# A nanobody against a DUF3107 domain

The target is a DUF3107 domain-containing protein from Acidimicrobiia. All structures and binding effects here are computed, and none has been tested experimentally.

Target: MELRIGIADNPQPITVTLADGADRENIKASVEAALRGEAPVLWLTDDKGREIAVAASRVTHVEMGPPGSNPIGFG

Starting nanobody: EVQLVESGGGLVQPGGSLRLSCAASDYTSDIVFMGWYRQAPGKGREFVAAIQSDVPPYYADSVKGRFTISRDNSKNTVYLQMNSLRAEDTAVYYCAAILDASPTHMYWGQGTQVTVSS

Co-folded model of the target and the binder:
């Protein structure tokens, strides 16, 4: 599953590929909290185990891709 | 790459105060998030307080009214004034920052120990 994250004053959105089996509803809840200003940071874990941190005040929009990663599990 | 250096930790009695400092150096873009996390023994790292661009400072519910975060005029140093300290505030306190040019990466300091004990 991919997320595309808009960053204030950045013309290119950031793409994050999440691990297979990522909990889509938990991710949606985290994104909503960040967009409402209820959390200071949007935390994500990508498909390589890297922790991604985006300052919530800079998130302008998030596009959630379709469920399920097509080709790749773990690297 | 950016370096974050914490100072001001120590041993204090319940009800006491400490002021933590974090100085950033070697950064090549604006710091858009600067704040504090803490980790008590046997627990995960938890958010404490942060300053972000163009919004009021954010505080965890457990520290609201007792802790105050502020930033130096140069914007490369953040302070955490901790008042009315309690035993449950005992933890390693980590400075954390996000840079404009690396908007998906949290940088961490090495941490400073705060111990609240009678």
């Amino acid at each position: 599953m991919e997320l595309r994250i808009g960053i204030a004053d950045n013309p290119q959105p950031i793409t994050v590929t999440l691990a297979d089996g990522a909990d889509r509803e938990n991710i949606k809840a985290s994104v909503e909290a960040a967009l409402r200003g209820e959390a200071p940071v949007l935390w994500l874990t990508d498909d390589k185990g890297r922790e991604i941190a985006v300052a919530a005040s800079r998130v302008t929009h998030v596009e959630m891709g379709p469920p399920g990663s097509n080709p790749i599990g773990f690297g | 790459e950016v370096q974050l250096v914490e100072s001001g930790g120590g041993l204090v009695q319940p009800g006491g105060s400490l002021r933590l400092s974090c100085a950033a150096s070697d950064y090549t873009s604006d710091i858009v998030f600067m704040g504090w996390y803490r980790q008590a023994p046997g627990k995960g790292r938890e958010f404490v307080a942060a300053i972000q661009s163009d919004v009021p400072p954010y505080y965890a519910d457990s520290v609201k009214g007792r802790f105050t975060i502020s930033r130096d005029n140069s914007k490369n140093t953040v302070y955490l004034q901790m008042n009315s300290l309690r035993a449950e505030d005992t933890a390693v306190y980590y400075c954390a920052a996000i840079l404009d040019a690396s908007p998906t990466h949290m940088y961490w300091g090495q941490g400073t120990q705060v111990t609240v004990s009678s």

Numbering is sequential along each chain, without an antibody scheme. The binder's CDR3 lies against a target strand, with Thr104 hydrogen-bonding backbone to backbone with target Ala53. Binder Phe33, Tyr37, Met106 and Trp108 cover the patch around target Val41 and Trp43. CDR2 meets target Pro40 and Ser57, and binder Asp100 forms a salt bridge with target Arg58.

Each design mutates the parent, the best binder so far, and is compared with it.

## 1. Asp100Leu and Pro103Gly

The binder bearing these CDR3 mutations is predicted to fall far below the parent, with no reliable pose. Leucine cannot keep the salt bridge to target Arg58, and glycine may loosen the loop where proline brushes target Ile7 and Ile14.

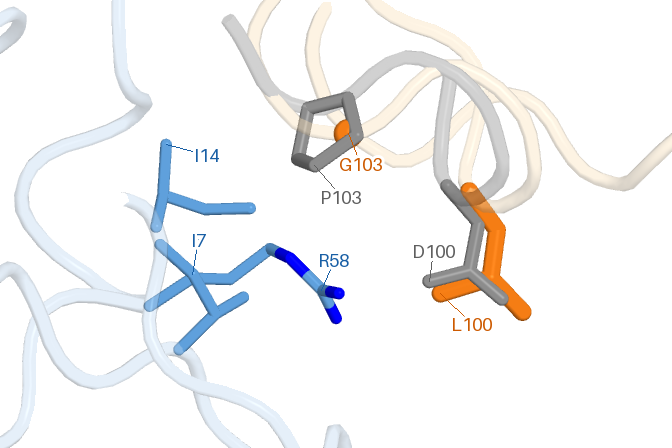
Asp100Leu and Pro103Gly overlaid on the parent's pose near target Ile7, Ile14 and Arg58, with old side chains gray, new ones orange and target residues blue. The close-ups each come from a single predicted structure, whose polar contacts are dashed; a bond that most other predictions lack is treated as absent in the text.

## 2. Val32Ile and Phe33Val

The call for this CDR1 pair is that modelled binding drops sharply. No convincing complex emerges. Val32 normally rests on target Arg58 and Phe33 on target Val41, which a short valine may not reach.

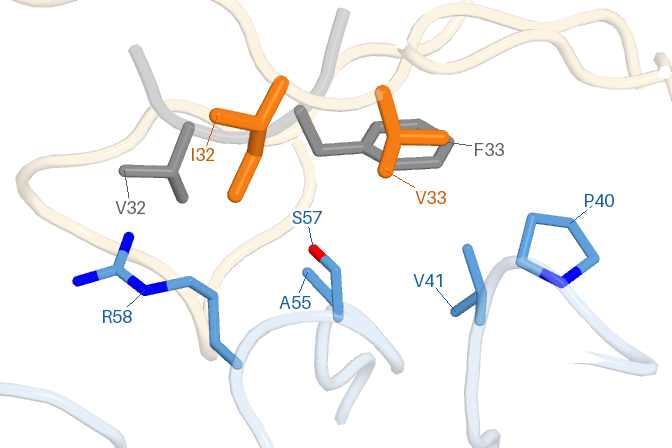
Val32Ile and Phe33Val near target Val41 and Arg58.

## 3. Ile98Pro and His105Ile

These mutations suggest much poorer predicted binding, and the pose becomes uncertain. His105 only grazes target Ala53, but Ile98 covers target Ala53, Val54 and Ala55. Proline could both shrink that cover and distort CDR3.

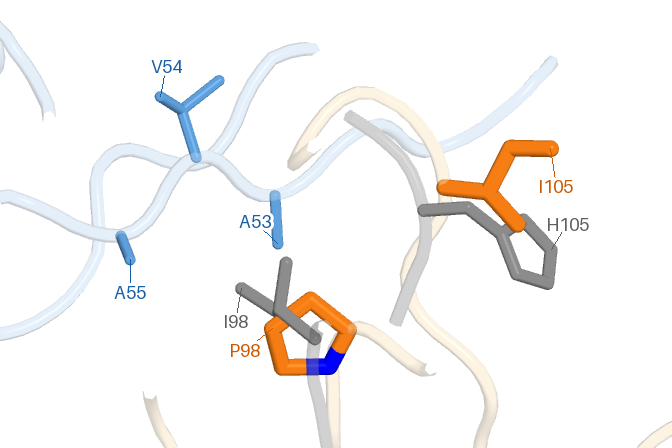
Ile98Pro and His105Ile beside target Ala53, Val54 and Ala55.

## 4. Val55Leu and Met106Tyr

With these mutations, predicted binding is severely impaired. The parent's Val55 touches target Ser57, while Met106 fits among target Val41, Trp43 and Ala53. A rigid ring may fit there badly, though no dependable pose shows it.

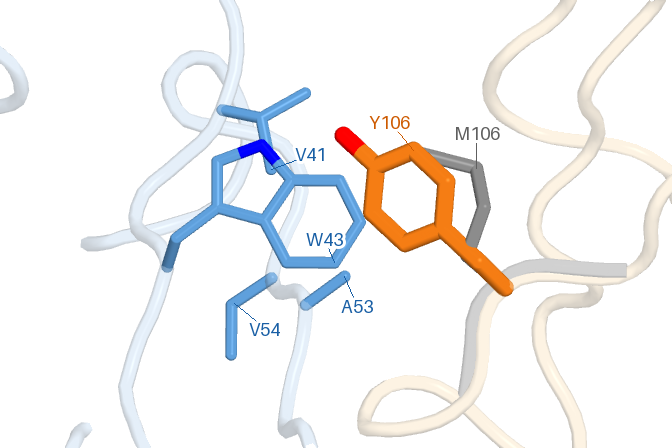
Met106Tyr overlaid on the parent's pose near target Val41, Trp43 and Ala53.

## 5. Gln52Val and Pro103Ile

For binding, this pair is predicted to be harmful. Valine gives up glutamine's hydrogen bonds to target Pro40 and Ser57, a plausible cost. Ile103 now meets target Arg58, and binder Phe33 and Ile98 gain contacts, but Val32 and Val55 lose theirs.

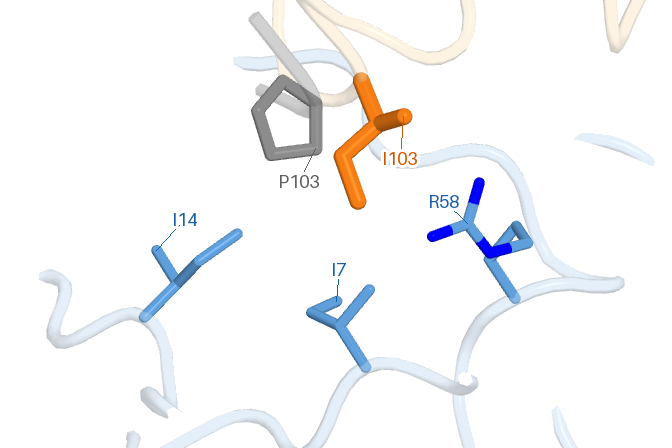
Pro103Ile with target Ile7, Ile14 and Arg58.

## 6. Val32Ile and Thr104Pro

This binder underperforms the parent in the prediction. Ile32 adds contact with target Ala55, while Pro104 keeps the backbone bond and adds packing on target Ala53 and Val54. Binder Tyr37 stops packing on target Trp43, which may offset those gains.

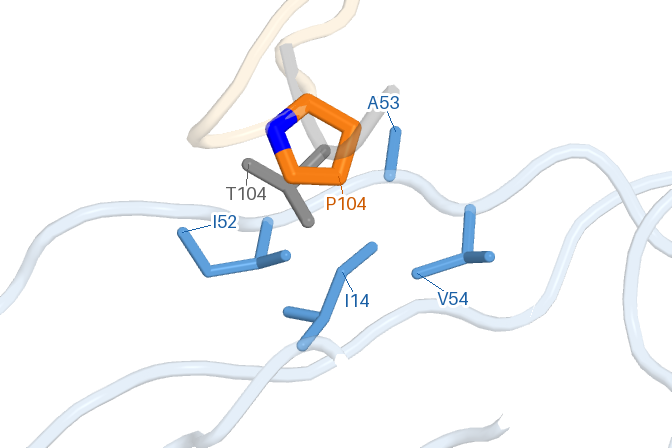
Thr104Pro among target Ile14, Ile52, Ala53 and Val54.

## 7. Val55Ser and Met106Ile

Here the computed call is a steep fall in binding, without a trustworthy pose. Serine offers target Ser57 less packing surface, and branched isoleucine may lack methionine's reach across target Val41, Trp43 and Ala53.

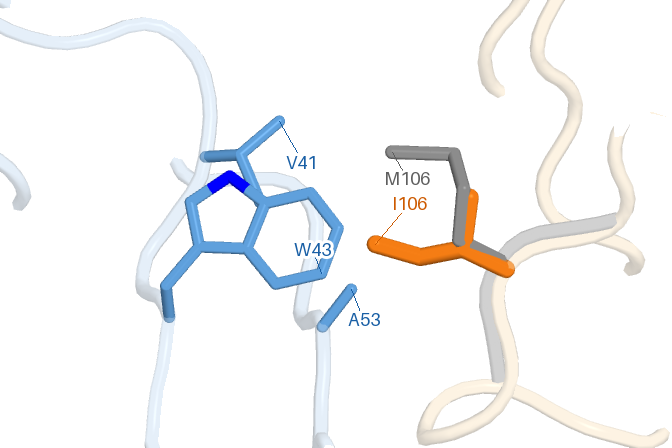
Met106Ile overlaid on the parent's pose beside target Val41, Trp43 and Ala53.

## 8. Val32Ile and Asp100Ala

Modelling this pair suggests poorer binding. Ile32 still lies on target Arg58, but alanine trades the salt bridge for a glancing touch. Binder Tyr37 again loses its packing on target Trp43, so charge need not be the whole explanation.

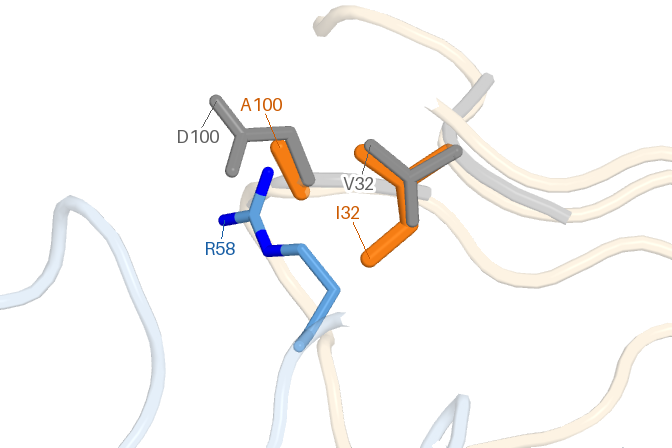
Val32Ile and Asp100Ala around target Arg58.

## 9. Phe33Trp and Thr104Tyr

These substitutions bring a large predicted impairment, and the binder finds no clear placement. The bigger side chains may crowd target Val41 at position 33, and target Ile14 and Ile52 at position 104.

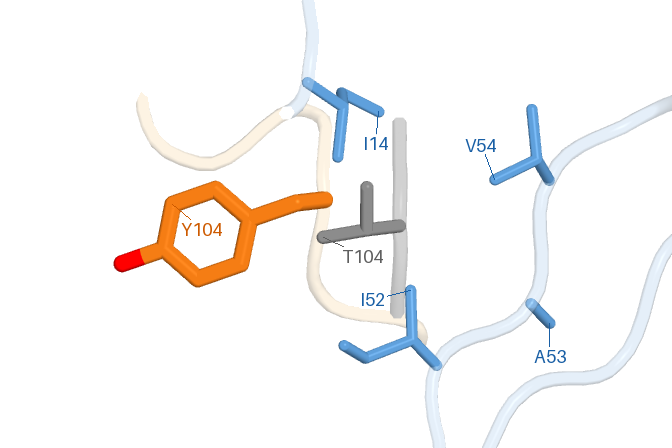
Thr104Tyr near target Ile14, Ile52, Ala53 and Val54.

## 10. Ser29Gly and Gln52Glu

For binding, this pair is predicted to be beneficial, and it becomes the parent. CDR1 position 29 makes no lasting target contact either way. Glu52 loses the backbone bond to target Pro40, keeps both bonds to target Ser57, and packs on target Pro40 and Ala55.

A carboxylate should be a good acceptor at this helical stretch, although glycine could also help by altering CDR1. In this parent, Asp100 only skims target Arg58.

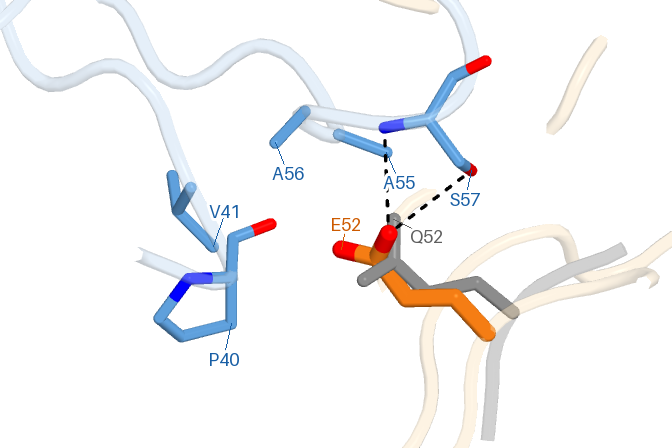
Gln52Glu beside target Pro40, Ala55, Ala56 and Ser57.

## 11. Glu52Gln and Thr104Ile

The binder carrying these is predicted to perform far below the new parent. Gln52 bonds to target Pro40, Ala56 and Ser57 but loses packing on target Ala55. Ile104 keeps threonine's contacts and adds target Val54. The contacts do not explain so large a drop, though the lost charge may matter.

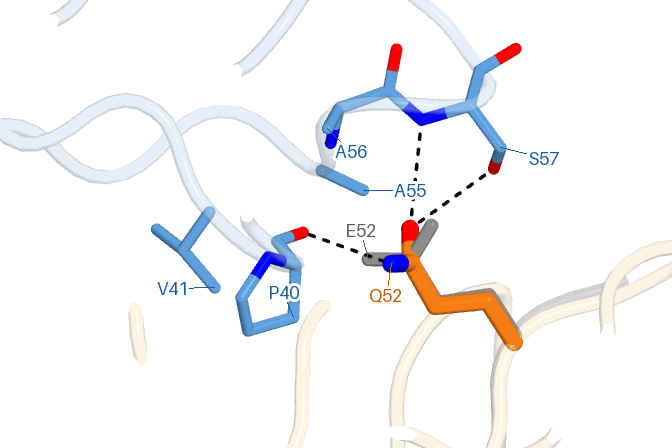
Glu52Gln beside target Pro40, Ala55, Ala56 and Ser57.

## 12. His105Val and Met106Trp

The call for these neighbours is that predicted binding is far down, with the pose unresolved. His105 contributes little contact, so suspicion falls on tryptophan, which may be too bulky between target Val41, Trp43 and Ala53.

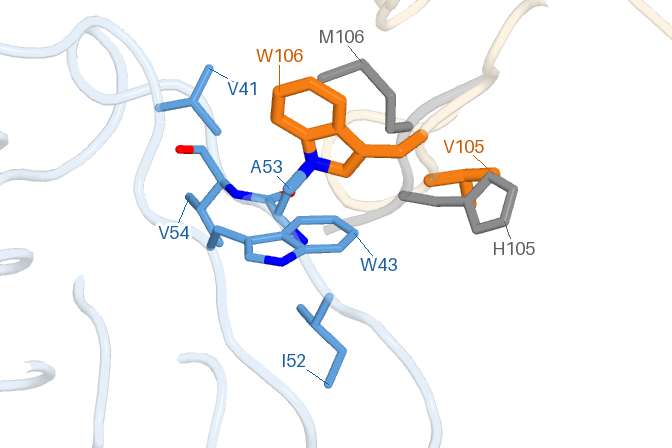
His105Val and Met106Trp near target Val41, Trp43 and Ala53.

## 13. Phe33Ser and Asp100Thr

Modelling these suggests much weaker binding and gives no credible arrangement. Serine removes the ring that covers target Val41. Threonine removes a charge near target Arg58, although that contact is already faint.

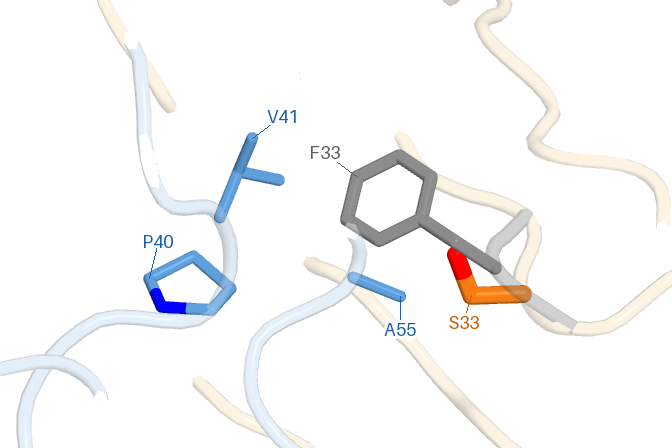
Phe33Ser overlaid on the parent's pose near target Pro40, Val41 and Ala55.

## 14. Val32Ile and Ile98Leu

These conservative changes lead to a heavy predicted loss. Ile32 stays on target Arg58, while Leu98 keeps target Ala53 and Ala55 but lets go of Val54. Isoleucine's branching may suit this strand better, though the visible change is small.

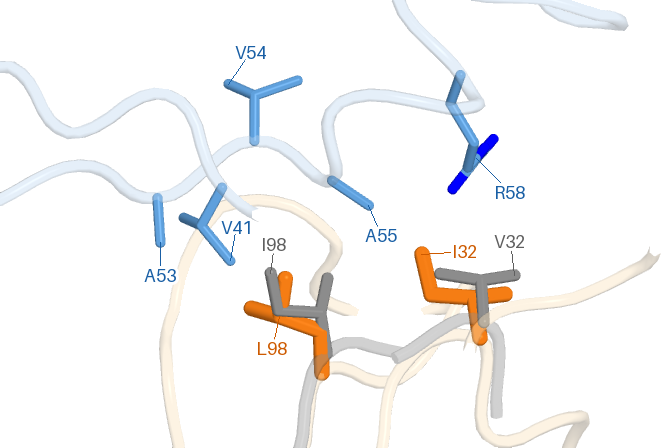
Val32Ile and Ile98Leu with target Ala53, Val54, Ala55 and Arg58.

## 15. Phe33Met and Pro103Thr

This pair is expected to be very harmful to binding. Met33 scarcely reaches target Val41, and Thr103 no longer brushes target Ile7. Binder Ala50 and Tyr58 gain contacts, but Glu52 leaves target Ala55 and Ile98 leaves target Val54, suggesting a shifted fit.

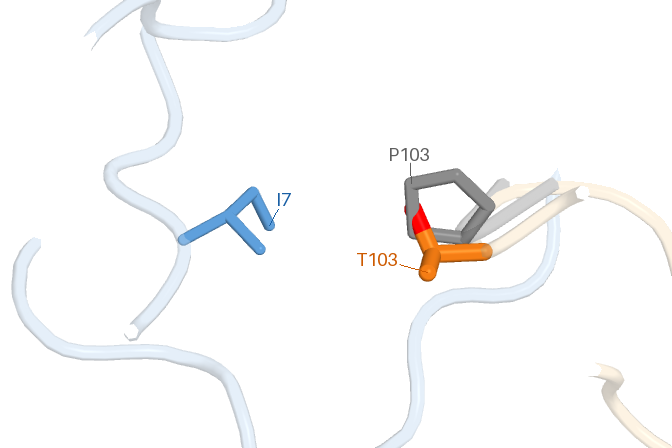
Pro103Thr near target Ile7.

## 16. Pro103Ala and Thr104Ala

The double-alanine binder trails the parent badly in the prediction. Ala103 only grazes target Ile14. Ala104 keeps the backbone bond and touches target Ile14 but loses target Ile52, so the loop may be both looser and underpacked.

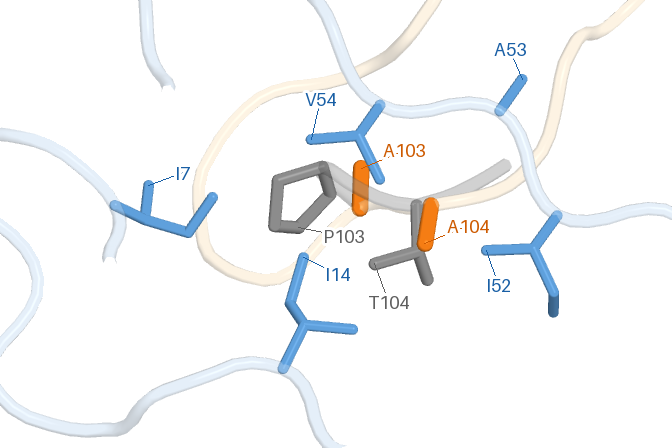
Pro103Ala and Thr104Ala near target Ile7, Ile14 and Ile52.

## 17. Ser53Thr and Thr104Ile

The call here is that predicted binding rises, and both mutations are carried forward. CDR2 Thr53, like serine, hardly meets target Ser57. Ile104 keeps the backbone bond and sets a fully nonpolar side chain against target Ile14 and Ile52, while binder Pro103 settles onto target Ile7.

Ile104 also appears in design 11, which points to losing Glu52 as the problem there, although Thr53 differs too.

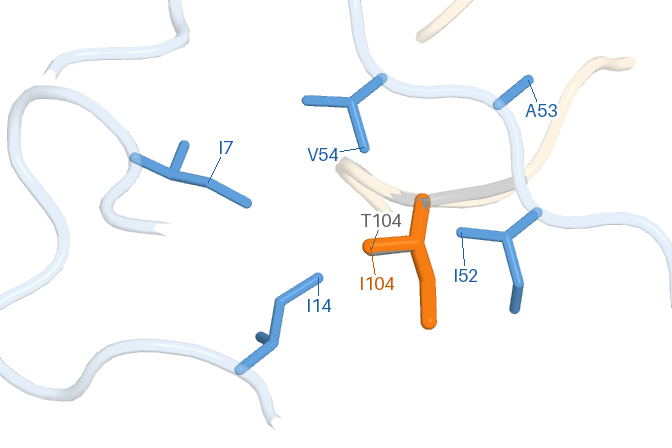
Thr104Ile with target Ile7, Ile14, Ile52 and Ala53.

## 18. Phe33Tyr and Ile104Lys

These mutations suggest far poorer modelled binding, and no firm pose remains. Tyrosine brings a hydroxyl near target Val41, and lysine a charge between target Ile14 and Ile52. Both probably suit these nonpolar surfaces poorly.

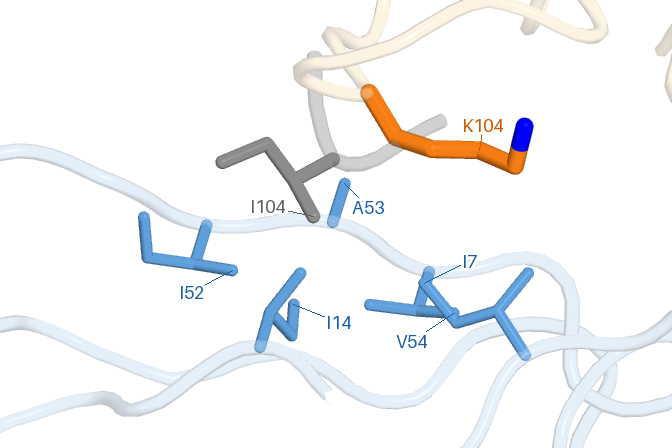
Ile104Lys overlaid on the parent's pose near target Ile14, Ile52 and Ala53.

## The final design and what the target wants

The best binder is design 17, carrying Ser29Gly, Gln52Glu, Ser53Thr and Thr104Ile. It has a confidently modelled interface and is predicted to bind far better than the start.

Final nanobody: EVQLVESGGGLVQPGGSLRLSCAASDYTGDIVFMGWYRQAPGKGREFVAAIETDVPPYYADSVKGRFTISRDNSKNTVYLQMNSLRAEDTAVYYCAAILDASPIHMYWGQGTQVTVSS

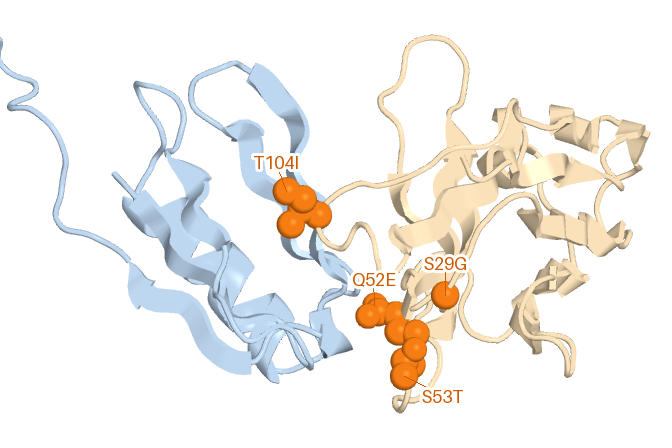
The final complex, with the target pale blue, the binder pale orange and side chains that differ from the start as orange spheres.

The predictions favor a closely fitted nonpolar surface, though paired mutations make each position's preference an inference. In the binder, keep Phe33 on target Val41, Ile98 along target Ala53 to Ala55, and flexible Met106 beside target Trp43. Pro103 suits target Ile7, and Ile104 suits target Ile14 and Ile52 while its backbone bonds to target Ala53. Framework Tyr37 and Trp108 on target Trp43, and Phe47 on target Pro40, support the interface but are never varied.

At the polar edge, the models favor Glu52 hydrogen-bonding to target Ala56 and Ser57, with binder Val55 on target Ser57 and Val32 on target Arg58. Every design replacing Asp100 fares worse, although its salt bridge does not persist.

The predictions argue against new aromatic bulk at binder positions 104 and 106, a charge or a very small side chain at 104, and replacing Phe33 or Ile98 even with close relatives.